Designing a minibinder for a fungal cis-CaaD-like protein

The target is a tautomerase cis-CaaD-like domain-containing protein from the Sordariomycetes fungi, or possibly one domain of it. Its binding site spans helices and loops, with aromatic, aliphatic and acidic side chains.

The target sequence is: MSQSTVCITLYIFRGTPDFYFARHVLAYFTSPEDPSFHETVHAQHEDEGDPWKVDRIHRGVDWALSATYLSHVNVGAVQVWKGREMDPVNVVAGTPVEGREKISDWNCQTFILEGLQALVSEGYQTQEWYDAVEGELMDKLLDGCVG

The starting design is a minibinder of 90 residues: MDAVELVLKYLFGGDKKYIKLLSKKFGVKESIFEDFFEIVKKSKKFKKQSEKSQRRIAKILLQHIQYYKENPEKYKDIKIISEKILKKFL

In silico complex, binder last:
């Protein structure tokens, strides 16, 4: 009985205008035990007030090459049984988005944080891990902003 | 003294000289800063935070001041914005 590691990296992109709350965040999942395993999860909508949707990409993407790339945060990893690498991805992707367009301060960053909190609720990580990740993400989101 | 330090000095000490300096630095009226910081200055939960967390919140507050300066019509009641920030991050 063997385990696999699913590494999680949060990628951050500049907004327009580039305030911390306008920056975009997505989660990128890889596994050292399976070099072909690449998953992207984030929430998007077309315009302010439009319904949010979960977007998934099932292939490798070098997000650091995006024209609006700002930085990334390596938030560590979760352990799963071999063959269950998609489970933590599905937990994050399962974060509810229906009706969230009606909540003025809910956005793609909130989606990611709720998804990471769900990893704690599902037993993949600890609350202490989540608190540290949230703090580091917020510090990165504030980096290069108005000082 | 950078802007974050000015905010923290005001939030803990209350000396209006820091509001005057912030007003000059950002080109925003002193009353806007006083109104915006009012609920944060009174927050026991904020004062129990670590220094790192307090500095993070000060940075968030300053970002919203800059946004207000550029888009005052978006923030009809600045006190409501600071209340939302505390609710979200505390």
């Amino acid at each position: 009985m063997s385990q696999s590691t699913v590494c999680i990296t949060l990628y951050i992109f500049r907004g327009t205008p580039d305030f911390y709350f306008a920056r975009h965040v997505l989660a990128y999942f890889t596994s050292p035990e399976d070099p072909s395993f690449h998953e992207t999860v984030h929430a998007q909508h077309e315009d302010e007030g439009d319904p949010w949707k979960v977007d998934r990409i099932h292939r490798g993407v070098d997000w650091a090459l995006s024209a609006t790339y700002l930085s990334h945060v390596n938030v560590g990893a979760v352990q799963v049984w071999k063959g269950r690498e998609m489970d933590p991805v599905n937990v994050v992707a399962g974060t509810p988005v229906e009706g969230r367009e009606k909540i003025s301060d809910w956005n793609c960053q909130t989606f990611i944080l709720e998804g990471l909190q769900a990893l704690v609720s599902e037993g993949y990580q600890t609350q202490e891990w989540y608190d540290a990740v949230e703090g580091e993400l917020m510090d990165k989101l504030l980096d290069g902003c108005v000082g | 003294m950078d802007a974050v330090e000015l905010v923290l000095k005001y939030l803990f000490g209350g000396d209006k000289k820091y509001i005057k300096l912030l007003s000059k630095k950002f080109g925003v009226k002193e009353s806007i800063f006083e109104d915006f910081f009012e609920i944060v200055k009174k927050s026991k939960k904020f004062k129990k935070q670590s220094e790192k967390s307090q500095r993070r919140i000060a940075k968030i507050l300053l970002q919203h001041i800059q946004y207000y300066k550029e888009n005052p019509e978006k923030y009809k009641d600045i006190k409501i914005i600071s209340e939302k920030i505390l609710k979200k991050f505390l």

Plausible as they may seem, all structures and binding effects here are computed, not measured.

The binder's fifth helix supplies most of the starting interface. It meets the target's aromatic F19, Y20 and F21, its nonpolar M138, L142, C145 and V146, and its acidic D139. Every mutation is made in the binder, and each mutant is compared with the parent, meaning the best design so far.

We begin with K88Y, in the sixth helix, where the lysine hydrogen-bonds to the backbone of target D105. Predicted affinity is diminished versus the parent. The tyrosine instead hydrogen-bonds to target Y130 and E134 and rests against the latter, while binder Q63 loses its bond to the backbone of target Y20. The new contacts apparently do not repay those given up.

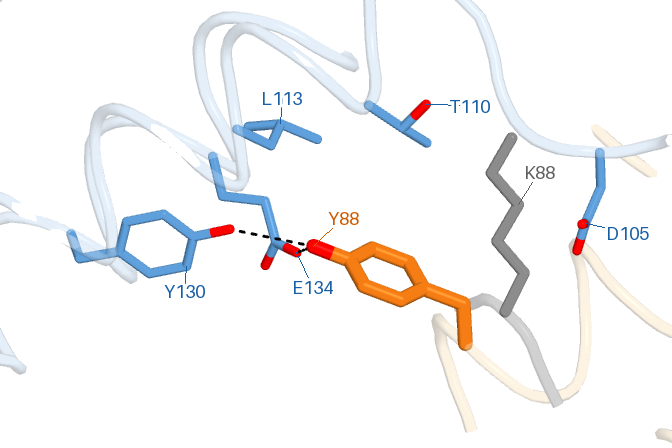
K88Y is shown near target D105, Y130 and E134, with the old side chain gray, the new one orange and target residues blue. The close-ups each come from a single predicted structure, whose polar contacts are dashed; the description keeps to bonds found in a majority of the models.

H64L replaces a histidine that hydrogen-bonds to target Y20 and lies against both Y20 and F21. Modelled binding by this mutant trails far behind that of the parent. No reliable bound arrangement emerges. Leucine has neither a flat ring nor a hydrogen-bonding side chain, which suggests that hydrophobicity alone is insufficient here.

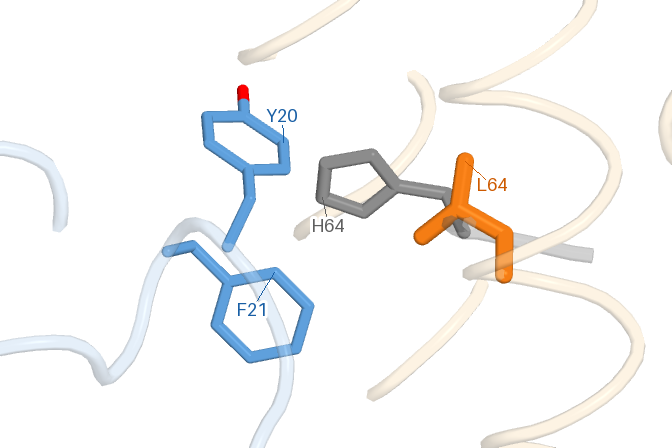
H64L is shown with target Y20 and F21.

I60F puts a ring in place of an isoleucine nestled against target Y20 and L142. With this mutation, the predicted interaction is undermined. Phenylalanine keeps those partners and adds target M138, and binder K84 gains a salt bridge to target D105. However, binder H64 loses target F21, and binder K88 loses its backbone hydrogen bond. The extra bulk may shift how the binder sits.

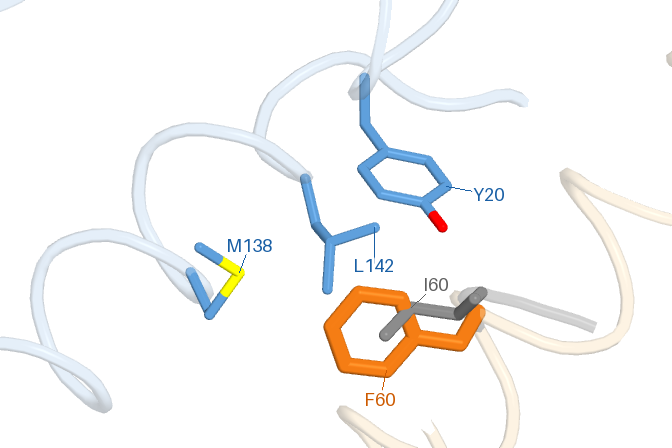
I60F is shown with target Y20, M138 and L142.

The next mutant combines H64Q, at the histidine facing target Y20 and F21, with F89L, at a phenylalanine touching target M138. The expected effect on affinity is strongly detrimental. The binder cannot be placed with confidence. Losing rings at both positions may remove important packing, but the blame cannot be divided between them.

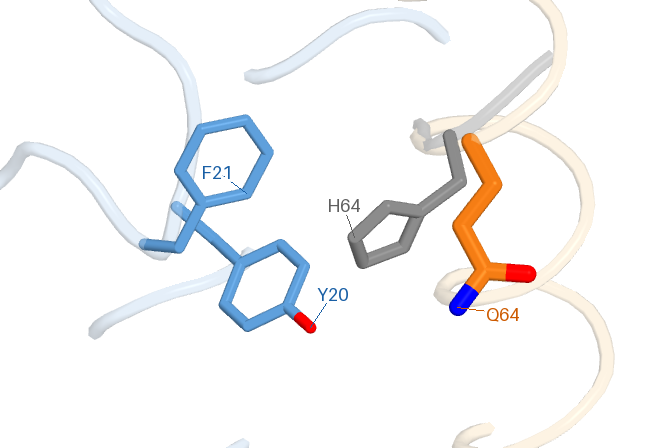
H64Q is overlaid on the parent's pose beside target Y20 and F21.

R56H changes an arginine that forms a salt bridge with target D139 and lies along G135 and M138. The mutant shows greatly reduced predicted binding. Its position on the target is uncertain. Histidine is shorter and mostly neutral, so it probably cannot supply the reach and charge that suit the aspartate.

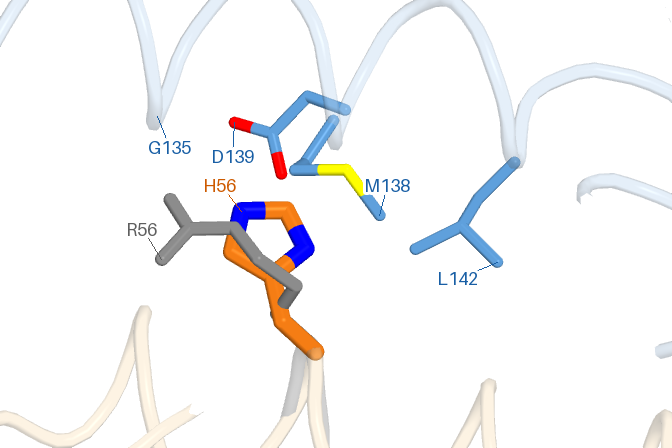
R56H is overlaid on the parent's pose beside target G135, M138 and D139.

A3I enlarges an alanine in the first helix that has no stable contact with the target. Predicted affinity stays about level with the parent's. Isoleucine finds no lasting partner either, which likely explains the indifference, and the mutation is not kept.

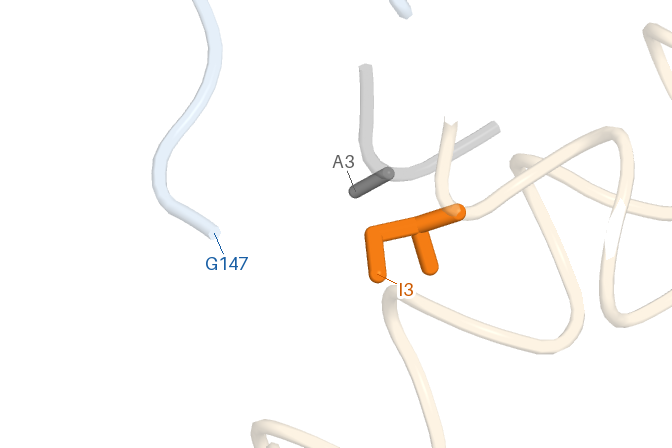
A3I is shown with target G147.

Now consider I60Y with Q63H. The isoleucine touches target Y20 and L142, while the glutamine touches target Y20 and C145 and hydrogen-bonds to the Y20 backbone. Computed binding by this mutant falls far short of the parent's. There is no dependable complex to inspect. Rings on neighbouring helical turns might crowd target Y20, though neither mutation is tested alone.

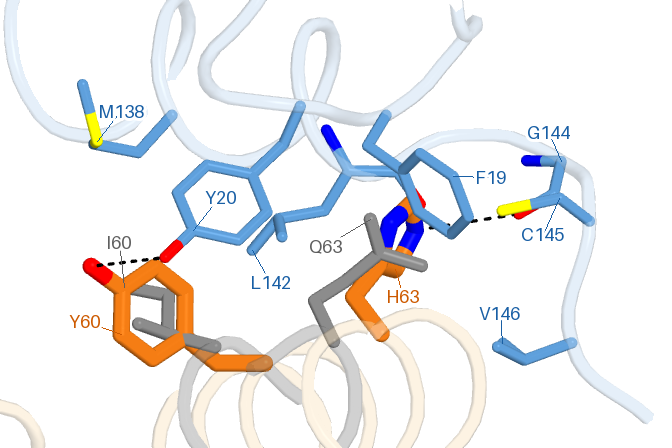
I60Y and Q63H are shown with target Y20, M138, L142 and C145.

I60W places tryptophan where isoleucine meets target Y20 and L142. As a result, the modelled interaction is severely undermined. No convincing binding geometry is found. Together with I60F, this suggests a space that accommodates a compact branched side chain better than an aromatic one.

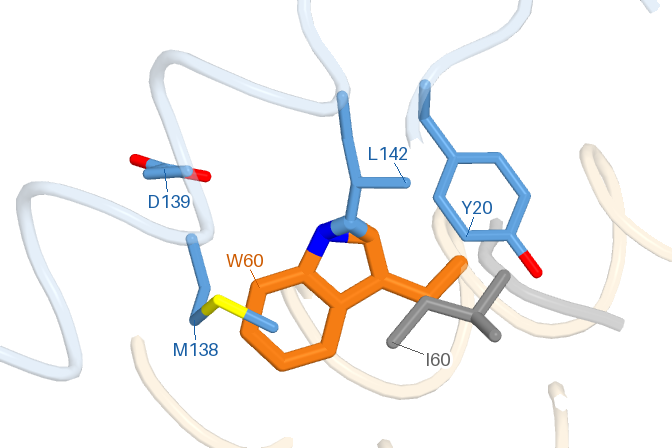
I60W is shown with target Y20, M138, D139 and L142.

Q63Y and Y67V come together. The first replaces the glutamine bonded to the backbone of target Y20, and the second a tyrosine resting on target F19 and F21. The predicted effect on affinity is very harmful. The contacts cannot be read reliably. Crowding at position 63, lost aromatic packing at 67, or both could be responsible.

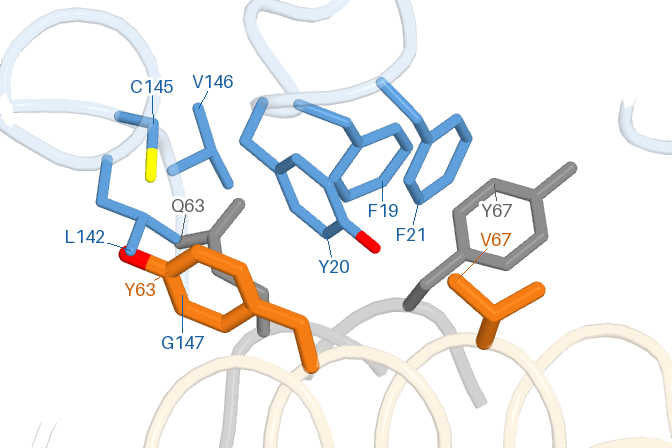
Q63Y and Y67V are shown with target F19, Y20, F21 and C145.

A3T gives a small polar side chain to the alanine position that lacks a steady target partner. The mutant shows essentially unchanged predicted binding. Threonine also makes no persistent contact, so polarity seems to matter little here. The starting design remains the parent.

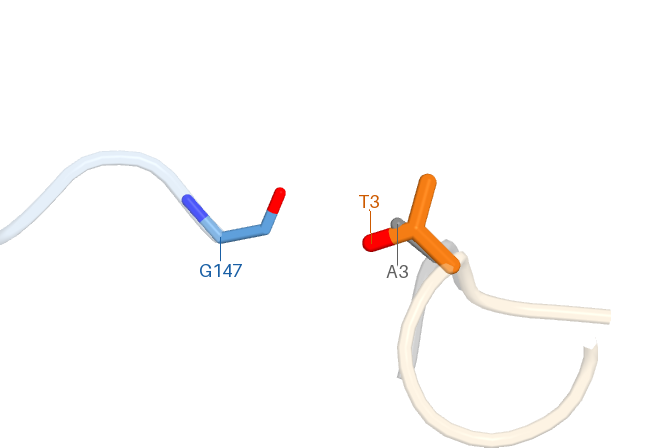
A3T is shown with target G147.

Q66L replaces a glutamine lying against target F19 and V146. Predicted affinity improves over the parent, and this mutant becomes the new parent. Leucine itself only grazes target F19 and C145. Nearby, however, binder L62 now meets target V146, and binder Q63 gains contact with target F19 and a hydrogen bond to the backbone of target C145. The benefit may therefore be indirect, with the neighbours settling more closely.

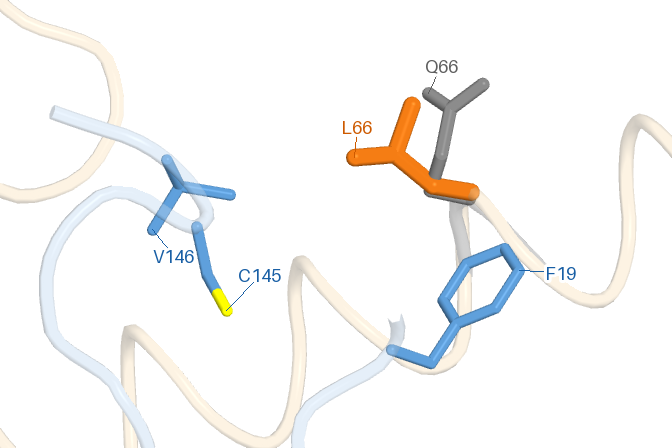
Q66L is shown with target F19, C145 and V146.

On this background, R56P is paired with I60F. The arginine bridges to target D139 and touches G135 and M138, and the isoleucine contacts target Y20 and L142. Expected binding lags far behind that of the parent. No trustworthy placement results. Proline removes the charge and may distort the helix, and I60F was already unfavorable in the starting design, so both may contribute.

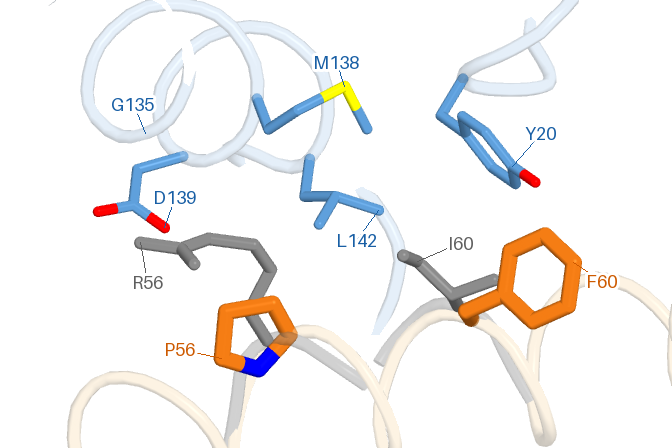
R56P and I60F are overlaid on the parent's pose beside target Y20, D139 and L142.

Q63N shortens by one carbon the glutamine that now touches target F19, Y20 and C145 and hydrogen-bonds to the backbones of Y20 and C145. Through this mutation, the predicted interaction is reinforced, and Q63N joins Q66L in the parent. Asparagine keeps the same contacts, so these do not explain the gain. Possibly a shorter amide gives up less freedom of motion on binding.

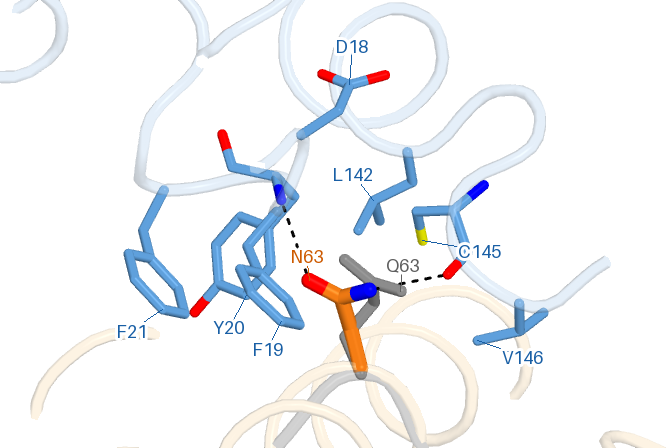
Q63N is shown with target F19, Y20 and C145.

Y67M with K88R changes both the tyrosine on target F19 and F21 and the lysine bonded to the backbone of target D105. The computed effect on affinity is sharply negative. Methionine keeps the tyrosine's partners, but arginine merely brushes target D105 and T110, and binder H64 loses target F21. Binder E70 gains contact with target F19, and binder K74 a salt bridge to target E48. The lost ring, hydrogen bond or histidine packing may outweigh these additions, but the mutations cannot be judged separately.

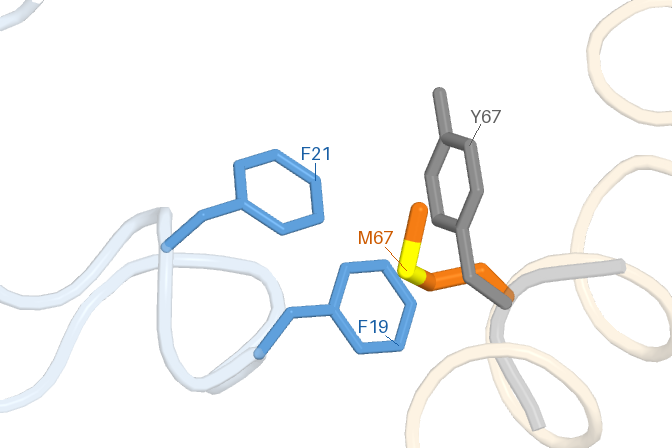
Y67M is shown with target F19 and F21.

K52R with Y67H alters a lysine that forms a salt bridge with target D139, along with the same tyrosine on target F19 and F21. This mutant shows improved predicted binding, and both mutations pass into the parent. Arginine bridges to target E136 as well as D139, and histidine preserves the ring contacts, although binder R56 loses target M138. Arginine's broad charged group plausibly suits the adjacent acids, but either mutation could account for the gain.

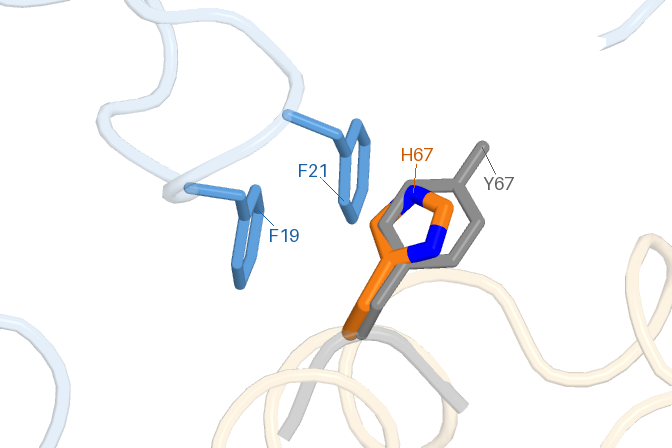
Y67H is shown with target F19 and F21.

R56S is combined with N63I. In this parent, the arginine pairs with target D139 and leans on L142, while the asparagine touches target F19 and bonds to the backbones of Y20 and C145. Predicted affinity is greatly diminished versus the parent. The bound arrangement is unresolved. Serine lacks the charge and isoleucine the amide, so the likely cause is the loss of either polar anchor, or both.

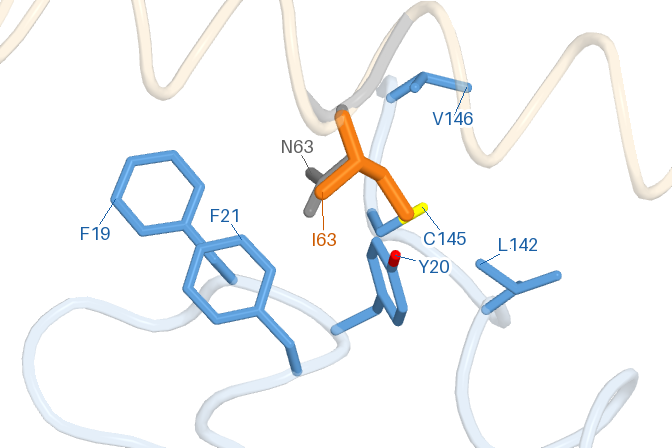
N63I is overlaid on the parent's pose beside target F19, Y20 and C145.

The best design overall carries K52R, Q63N, Q66L and Y67H. It is predicted to bind far better than the starting design, with a confidently modelled interface.

Its sequence is: MDAVELVLKYLFGGDKKYIKLLSKKFGVKESIFEDFFEIVKKSKKFKKQSERSQRRIAKILLNHILHYKENPEKYKDIKIISEKILKKFL

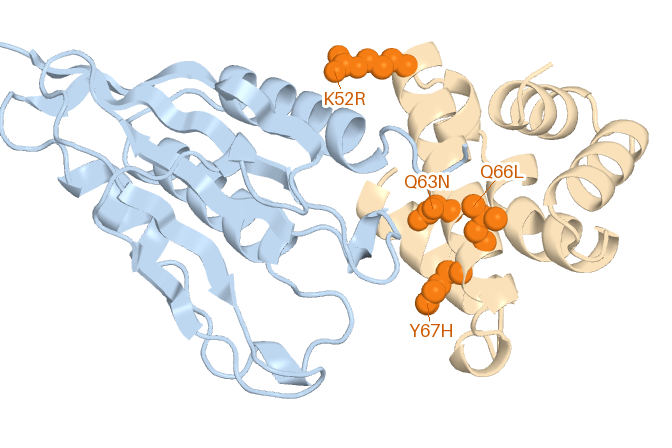
The final complex shows the target in pale blue, the binder in pale orange, and side chains changed from the start as orange spheres.

The predictions favor a binder helix whose chemistry follows the target surface. Long, positively charged side chains belong at 52 and 56, facing target D139, with R52 also reaching target E136. In the middle, isoleucine at 60 fits against target Y20 and L142, supported by binder K59 on target L142 and binder L62 on target V146. Position 63 favors an amide, preferably asparagine, that can bond to the backbones of target Y20 and C145.

At the target's aromatic patch, the predictions favor histidine at 64, which offers both a ring and a hydrogen bond, and probably a ring at 67. Leucine is preferred to glutamine at 66 despite little direct contact. From the sixth helix, binder K88 holds the backbone of target D105, and binder F89 covers target Y20 and M138.

The predictions argue against aromatic bulk at 60, removing the charge at 56, and replacing H64 or K88. Rings or isoleucine at 63 also look unfavorable, though that evidence comes only from double mutants. Changes at position 3, which makes no lasting contact, are expected to accomplish little.